Target: serine/threonine phosphatase from Undibacterium (the sequence may be one domain of it), MIDDAADTGLLQLQSAQICETGGRASNQDALRYAQQGPLACYVVADGAGGHAGGEMASSLASNGLIAAFTADPGFSAKALRYYADTANAQITNAQLVQPALHEMSSTVAALLIDRRQNAAIWAHLGDTRIYLFRQQKIIAMSKDHSMVQQFIDAGYCTPTQARTHPQRNVLFAALGASEDTPPEVIEQSVSLQNGDAFLLCTDGLWEWVLEQEMETELSRAGSAEAWLAGMQAVAARRFAQTRAIRDNTTAFAVWISIPAA
Binder: starting nanobody, the first reference, QVKLEESGGGSVQAGGSLRLSCAASGHIPPNYAMGWFRQVPGKEREGVARIIGGGGLTWYADSVRDRFTISQDNAKNTVYLQMNSLKLEDTAIYYCTLWEMDEGSKVFRPKVWGQGTQVTVSS

A model of the two together, with the target as the first chain:
């Protein structure tokens, strides 16, 4: 009658991560991953705020989003928006009970993959980025909620110039700070293909690795881990040309394999 | 402590023009921006235009670029939005806002909102 091949050939994920303090006194970045049945969820967050506020905010962002996903797994723009809103509520609740943390905030980038439907949906807020690569080229990426992104959009600077702009750290949206700017969720899921790759990363990586260099390192890598290592080597070479202190650096690399039909 | 007073809304035929103004009074922070959001009932607010205080750098949403112009009169602490070539889809409640950077997080966000003024564009 009907072939029972529903679980045969499920999309496979090869993931790798980095989460390094660098030369800073603390790590205010965070990442989390969870899987519930065919659904996988990856989160990267970049916290800000003094007196451990940044660490608290990124922890609440990543853990809060994943806890909401785990409690009520679903695959839709509405579901992912709900998970991000739940994380935001945890940050705002913490601000209410701890006056020293009232200005804490966190960026977020979240990727939701349905391995049965071969589809992805993502959300972001702030300047933590999500990139989708196909055939070794970026085919989609998030647009930062930052002042310098607005300068780029208006033609006042190039993306390369924005990476060194004095106001490059100024955001106009983040969890815990964006009462009227909700997390940006793509409205339509994206159909995945064999060989697709995602990169979720904080500015500690993408400030030091150009998009063309991300593509070049992808073309050389034999695994998601090798891809991250290659990009870190690019960042390290660029960083060695400066006297700056290495920032918190956090990323998820996710490689997609879809068995042949 | 900052108060925003909006004026200039109303009804206009498509292709027409309106000029909104927003006067700020009280203690205005040194690192600020002013501008407008708009909202169609049942939809989320969207940014329209913004001008950085003291520096004059402007930003416009793509949907209004080249039709709307934001300007500032520093002596009166007032910003203006000149809206030309108005379209039916420009119909919304327009809210004047003042943005301020949170010192601890470096997030530049709207902190003060005006009461809103209706702009209605008809055929």
């Amino acid at each position: 009658m009907i072939d029972d091949a529903a679980d045969t050939g499920l999309l496979q994920l090869q993931s790798a991560q980095i989460c390094e303090t660098g030369g800073r006194a603390s790590n205010q970045d965070a990442l989390r991953y969870a899987q519930q049945g065919p659904l996988a969820c990856y989160v990267v967050a970049d916290g800000a705020g003094g007196h451990a506020g940044g660490e608290m905010a990124s922890s609440l962002a990543s853990n809060g989003l994943i806890a909401a996903f785990t409690a009520d797994p679903g695959f839709s723009a509405k579901a992912l928006r709900y998970y991000a809103d739940t994380a935001n509520a945890q940050i705002t609740n913490a601000q209410l009970v701890q006056p020293a943390l009232h200005e804490m905030s966190s960026t977020v980038a979240a990727l939701l993959i349905d391995r049965r439907q071969n589809a992805a949906i993502w959300a972001h807020l702030g300047d933590t980025r999500i990139y989708l690569f196909r055939q070794q080229k970026i085919i989609a990426m998030s647009k930062d909620h930052s002042m310098v992104q607005q300068f780029i959009d208006a033609g006042y600077c190039t993306p390369t110039q924005a990476r060194t702009h004095p106001q490059r750290n100024v955001l106009f949206a983040a969890l815990g700070a964006s009462e009227d700017t909700p997390p940006e969720v793509i409205e339509q899921s994206v159909s995945l293909q064999n060989g697709d790759a995602f990169l979720l990363c904080t500015d500690g990586l993408w400030e030091w690795v150009l998009e063309q260099e991300m593509e070049t390192e992808l073309s050389r890598a034999g695994s998601a881990e090798a891809w991250l290592a290659g990009m870190q080597a690019v960042a390290a070479r660029r960083f060695a040309q400066t006297r700056a202190i290495r920032d918190n650096t956090t990323a998820f690399a996710v490689w997609i394999s879809i068995p042949a039909a | 402590q900052v108060k925003l007073e909006e004026s200039g809304g109303g009804s206009v035929q498509a292709g027409g023009s309106l000029r909104l103004s927003c006067a700020a009074s009280g203690h205005i922070p040194p690192n600020y921006a002013m501008g407008w959001f708009r909202q169609v009932p049942g939809k989320e607010r969207e940014g329209v235009a913004r001008i950085i205080g003291g520096g004059g750098l402007t930003w416009y949403a793509d949907s209004v670029r080249d039709r709307f112009t934001i300007s500032q009169d520093n002596a009166k602490n007032t910003v203006y939005l000149q809206m030309n070539s108005l379209k039916l889809e420009d119909t919304a409640i327009y809210y004047c806002t003042l943005w301020e950077m949170d010192e601890g997080s470096k997030v530049f966000r709207p902190k003060v909102w005006g009461q809103g003024t209706q702009v209605t564009v008809s055929s």
All structures and binding outcomes described here were computed, not measured, and none should be taken as experimental evidence; residues are numbered sequentially along each chain as shown.

**Mutant 1: K106->R, F108->M**

Both changes fell in CDR3 of the binder. In the reference, K106 met the target only through a backbone-to-backbone hydrogen bond with L171. F108 made the same kind of bond with L171 and also rested its ring against M147 and V170.

Binding-wise, the K106->R, F108->M variant was predicted to be improved, and it became the new reference. R106 kept the backbone bond and added salt bridges with the target's D46, D127 and D203, a side-chain hydrogen bond to the backbone of N169, and packing on L171. M108 kept its backbone bond and contact with V170, exchanging M147 for F172. The new salt bridges probably contributed, since arginine's positive charge suits this acidic cluster, but the two changes were not separated.

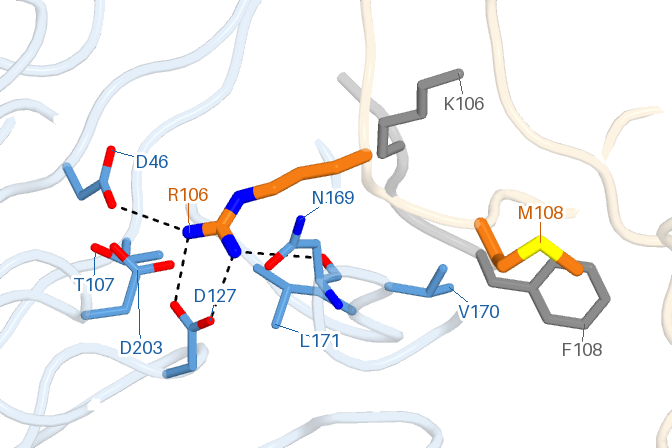
Close-up of K106->R and F108->M, with the old side chains in gray, the new ones in orange and target residues including D46, D127, V170, L171 and D203 in blue. Throughout, dashed lines are the polar contacts of just the one model drawn; the discussion ignores those that don't recur across predictions.

**Mutant 2: L57->E, D102->N, R109->E**

L57, in CDR2, packed on the target's F151 and Y156. In CDR3, D102 lay against E103, a residue of like charge, and R109 packed on A177.

The effect of the three changes on binding, judged against the reference, was a predicted reduction, and a large one. The reference was kept. The model gave no trustworthy placement for the new side chains, so their contacts cannot be described. One likely factor was E57, which would put a negative charge where a greasy side chain had met two aromatic rings; the share of each change remains unknown.

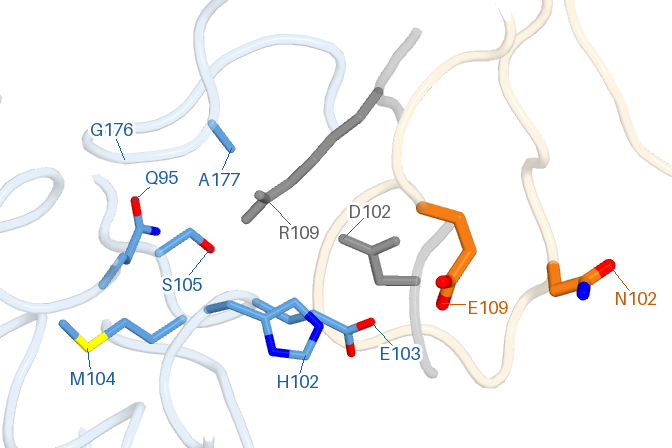
Close-up of R109->E and D102->N, laid onto the pose of the earlier design, near the target's E103, G176 and A177.

**Mutant 3: W99->M**

W99, in CDR3, packed on the target's F172 and D180. The change replaced its broad aromatic ring with a slimmer, flexible side chain.

After W99->M, the predicted affinity for the target was about the same, and the reference stayed as it was. M99 had no steady contact of its own. Elsewhere, the binder's E44 formed a salt bridge with R81, R106 packed on A48 and V107 packed on F172, while P110 lost its contact with E179. These gains may have made up for the lost tryptophan contacts.

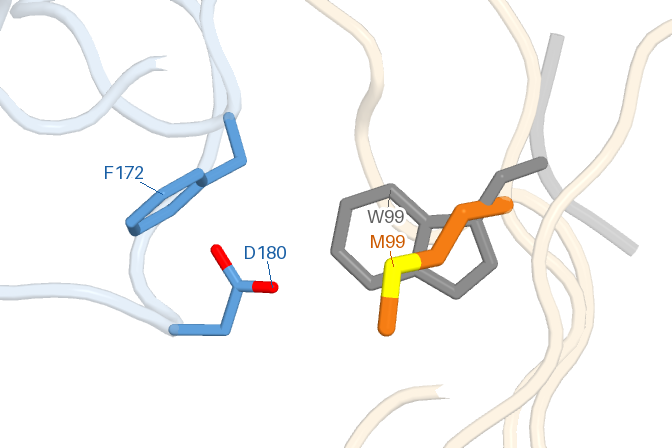
Close-up of W99->M beside the target's F172 and D180.

**Mutant 4: L57->Y, G104->F**

L57 again started from its packing on F151 and Y156. G104, in CDR3, came only marginally close to the target's G49.

Following L57->Y and G104->F, the complex with the target was predicted to be about equally stable, so neither change was carried forward. Y57 packed on the same two residues as the leucine had. F104 packed on G49 and G50, and its backbone hydrogen-bonded with G49 and E103. Against that, R106 lost its bond to the backbone of N169, and P110 lost E179. The added contacts were probably offset by these losses.

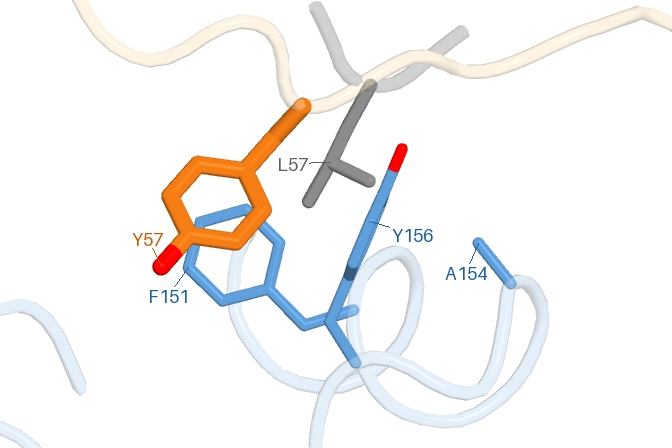
Close-up of L57->Y beside the target's F151, A154 and Y156.

**Mutant 5: I52->R, D102->N, R106->F**

I52, in CDR2, packed on the target's F172. D102 sat against E103, and R106 held the salt bridges with D46, D127 and D203 along with its bonds to N169 and L171.

Together, I52->R, D102->N and R106->F were predicted to weaken binding to the target by a large margin, and the reference was retained. No reliable pose was obtained for the new residues. Phenylalanine cannot form salt bridges, so the loss of R106's charge is a plausible contributor, though the other two changes could also have mattered.

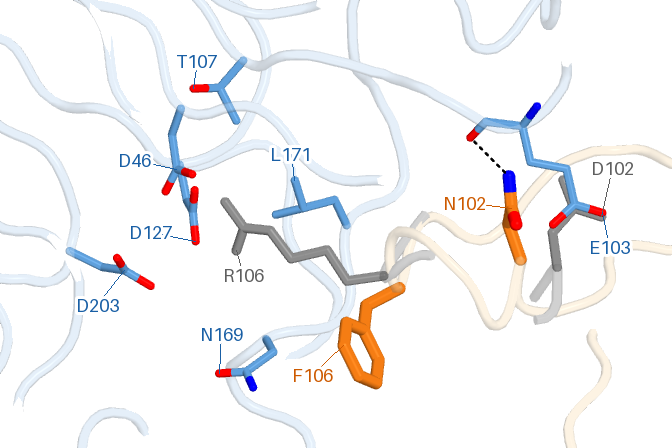
Close-up of R106->F and D102->N near the target's D46, E103, D127, L171 and D203.

**Mutant 6: G55->Y**

G55, in CDR2, had no side chain to offer and no steady contact with the target. The change placed an aromatic residue there.

Predicted affinity for the target after G55->Y: improved, and by a wide margin. This mutant became the new reference. Y55 packed on the target's F151, and G104 gained a backbone-to-backbone hydrogen bond with G49. As this was the only change, the gain belongs to it; the likely reason is that an aromatic ring now covered F151 where there had been none.

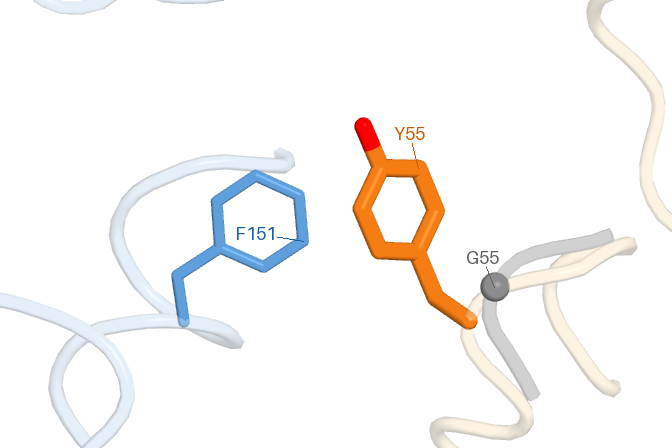
Close-up of G55->Y beside the target's F151.

**Mutant 7: Y55->M, L57->T, P110->Y**

Y55 packed on F151. L57 now packed on Q150, F151, A154 and Y156, and P110, in CDR3, packed on E179.

Binding-wise, the Y55->M, L57->T, P110->Y variant was predicted to be badly impaired, and the reference was unchanged. M55 and T57 both made only slight contact with F151 and Y156, while Y110 packed on D180. R106, M108 and R109 each picked up a contact, but I52, W99 and M101 lost theirs with F172, D180 and V170. Thinner coverage of F151 and Y156 probably hurt, although the three changes cannot be ranked.

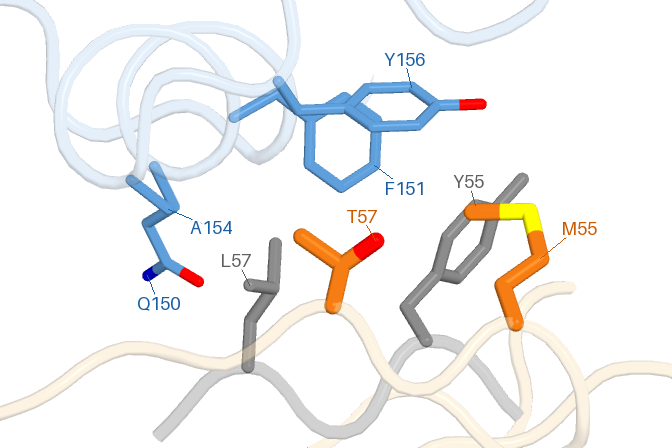
Close-up of L57->T and Y55->M around the target's Q150, F151, A154 and Y156.

**Mutant 8: R50->Y, R106->F, R109->K**

All three changes replaced arginines. R50, in CDR2, packed on F172 and formed a salt bridge with D180. R106 bridged D46 and D127 and bonded with N169 and L171. R109 packed on A177 and hydrogen-bonded to the backbone of G176.

The effect of these changes on binding, judged against the reference, was a large predicted reduction, and none was kept. The new side chains had no dependable pose. Two of the three changes removed a positive charge that had faced target acids, which is a reasonable partial explanation; R109->K preserved the charge, and its own effect is unknown.

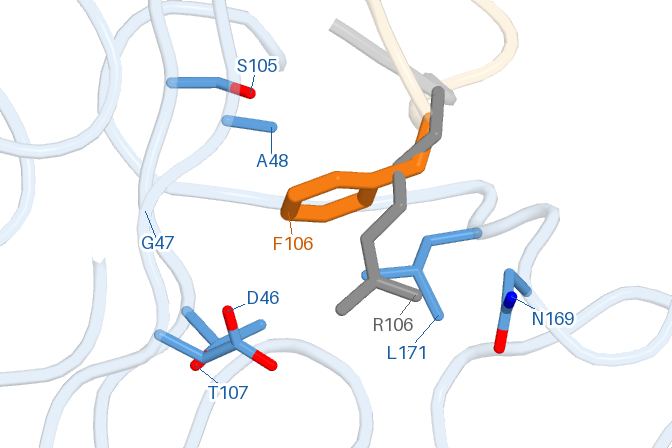
Close-up of R106->F near the target's D46, A48, S105, N169 and L171.

**Mutant 9: W99->Y**

W99 packed on D180 in this reference. Tyrosine kept an aromatic ring, but a smaller one with a hydroxyl group.

After W99->Y, the predicted affinity for the target was lower, and tryptophan stayed. Y99 formed a hydrogen bond to D180 in place of the packing. G104 lost its backbone bond with G49, and V107 lost its contact with A173. The single new bond apparently did not compensate for these losses.

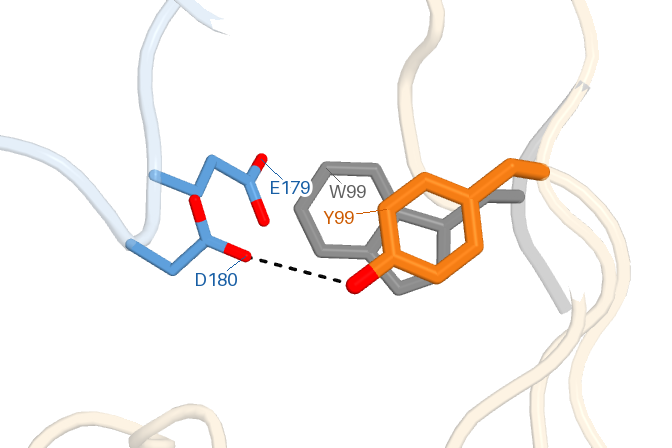
Close-up of W99->Y beside the target's E179 and D180.

**Mutant 10: I52->Y**

I52 packed on the target's M147, Q150 and F172. The change brought in a larger side chain, able to hydrogen-bond.

Following I52->Y, the complex with the target was predicted to be less stable, and the reference kept its isoleucine. Y52 packed on M147 and hydrogen-bonded to Q150, but contact with F172 was gone. W59 exchanged D180 for Q150, R109 gained E103, and the G104–G49 bond and V107–A173 contact were lost. The bulkier residue may have fitted poorly among its neighbors.

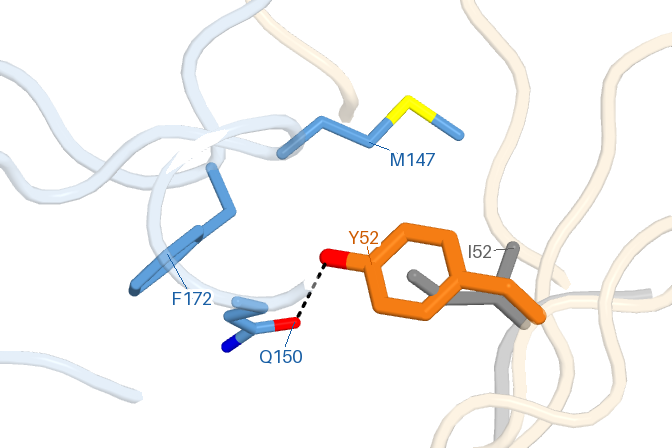
Close-up of I52->Y beside the target's M147, Q150 and F172.

**Mutant 11: I52->Y, L57->V, M101->L**

The tyrosine at 52 was tried again, now with two companions. L57 packed on Q150, F151, A154 and Y156, and M101, in CDR3, packed on V170.

The combination was predicted to strengthen binding to the target, and all three changes entered the new reference. Y52 packed on M147, Q150 and F151 and hydrogen-bonded to Q150. V57 kept F151 and Y156, and L101 kept V170. Y55 added H165 and W59 added Q150, while R50 exchanged F172 and D180 for a hydrogen bond to Q150. Since I52->Y alone had fared worse, its companions mattered; perhaps the smaller valine made room for the tyrosine.

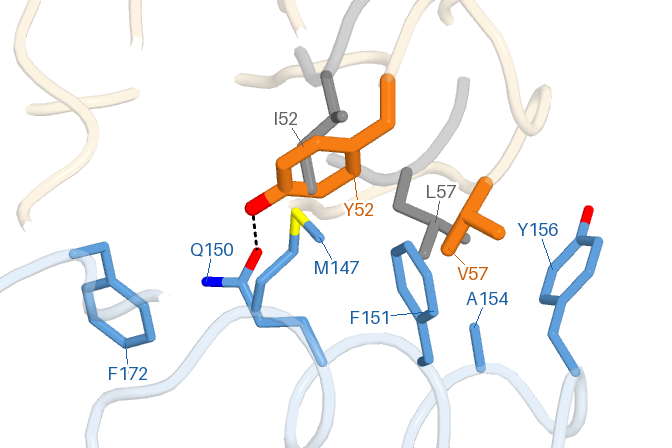
Close-up of L57->V and I52->Y around the target's M147, Q150, F151 and Y156.

**Mutant 12: Y32->I**

Y32, in CDR1, made no steady contact with the target. The change swapped its ring for a smaller aliphatic side chain.

Predicted affinity for the target after Y32->I: reduced, so the tyrosine remained. I32 made no steady contact either, and the contacts do not explain the result. An indirect effect on the binder's own loops is possible.

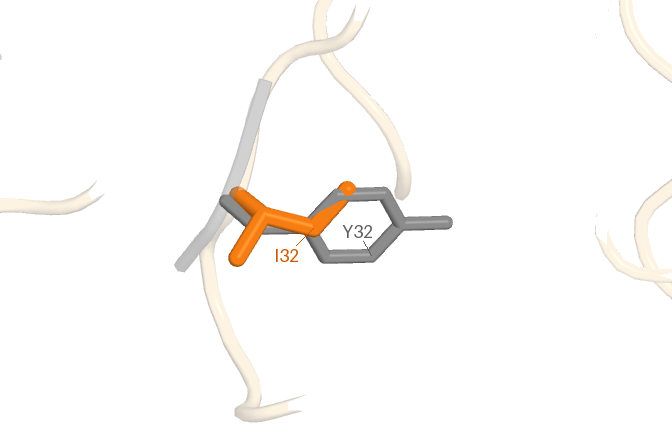
Close-up of Y32->I, with no target residue near enough to be drawn.

**Mutant 13: P29->L, Y32->I**

The isoleucine at 32 returned alongside a second CDR1 change. Neither P29 nor Y32 touched the target steadily.

Binding-wise, the P29->L, Y32->I variant was predicted to be about unchanged, and neither change was adopted. L29 made no steady contact, but I32 now packed on M147 and M108 gained F172. Backbone bonds from G104 to G49 and E103, and from S105 to E103, disappeared. The gains and losses may have roughly cancelled.

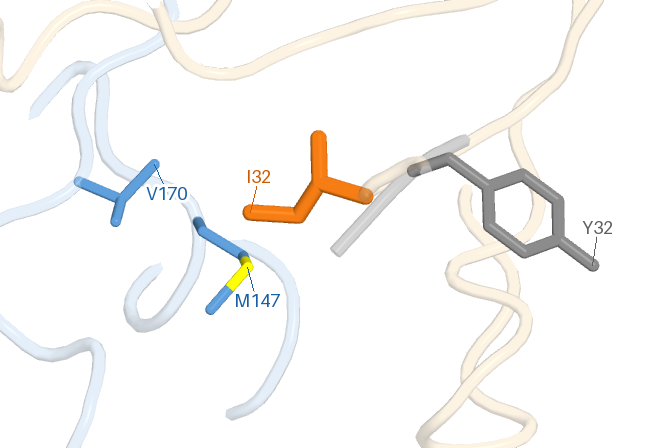
Close-up of Y32->I beside the target's M147 and V170.

**Mutant 14: N31->K**

N31, also in CDR1, only grazed the target's Q167. Lysine added length and a positive charge.

The effect of N31->K on binding, judged against the reference, was predicted to be roughly neutral, and the asparagine was kept. K31 touched Q167 just as lightly, which fits the lack of change.

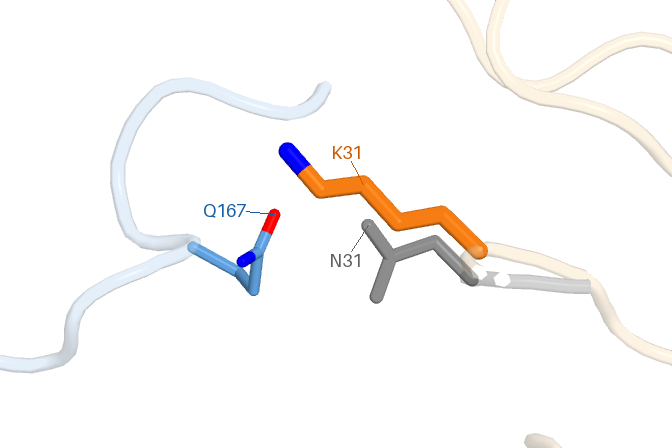
Close-up of N31->K beside the target's Q167.

**What this target wants from a binder**

The best design overall was mutant 11, predicted to bind far better than the starting nanobody: QVKLEESGGGSVQAGGSLRLSCAASGHIPPNYAMGWFRQVPGKEREGVARIYGGYGVTWYADSVRDRFTISQDNAKNTVYLQMNSLKLEDTAIYYCTLWELDEGSRVMRPKVWGQGTQVTVSS

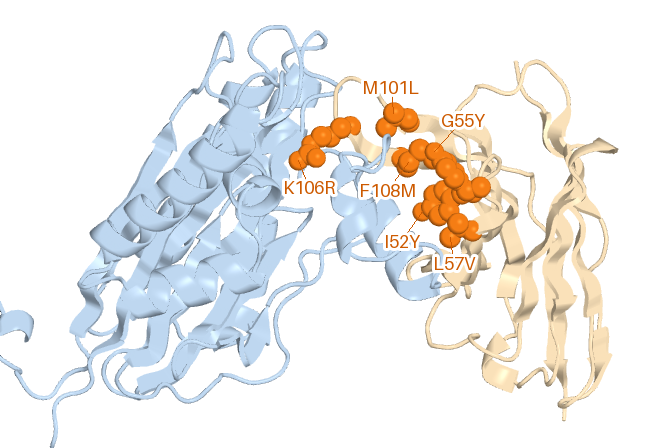
The whole final complex, with the target in pale blue, the binder in pale orange and the side chains that differ from the start as orange spheres.

The predictions favor an aromatic residue at 55 to cover F151, the clearest lesson because G55->Y was tested alone. Position 57 calls for an uncharged side chain that packs on F151 and Y156: leucine and valine served in successful designs and tyrosine was tolerated, whereas glutamate and threonine appeared only in combinations that failed. Tyrosine at 52 can reach M147 and Q150, but was favored only alongside V57 and L101.

In CDR3, arginine at 106 suits the acidic D46 and D127, and both combinations that replaced it with phenylalanine fared far worse. Methionine at 108 and leucine at 101 fit beside V170, though neither was tested alone. At 99, methionine was neutral in an early reference, while tyrosine was unfavorable in a later one, so tryptophan is the safer choice. Arginine at 50 and 109 is also best kept, with the caution that their replacements were tested only in groups. In CDR1, Y32 is worth keeping despite its lack of direct contact.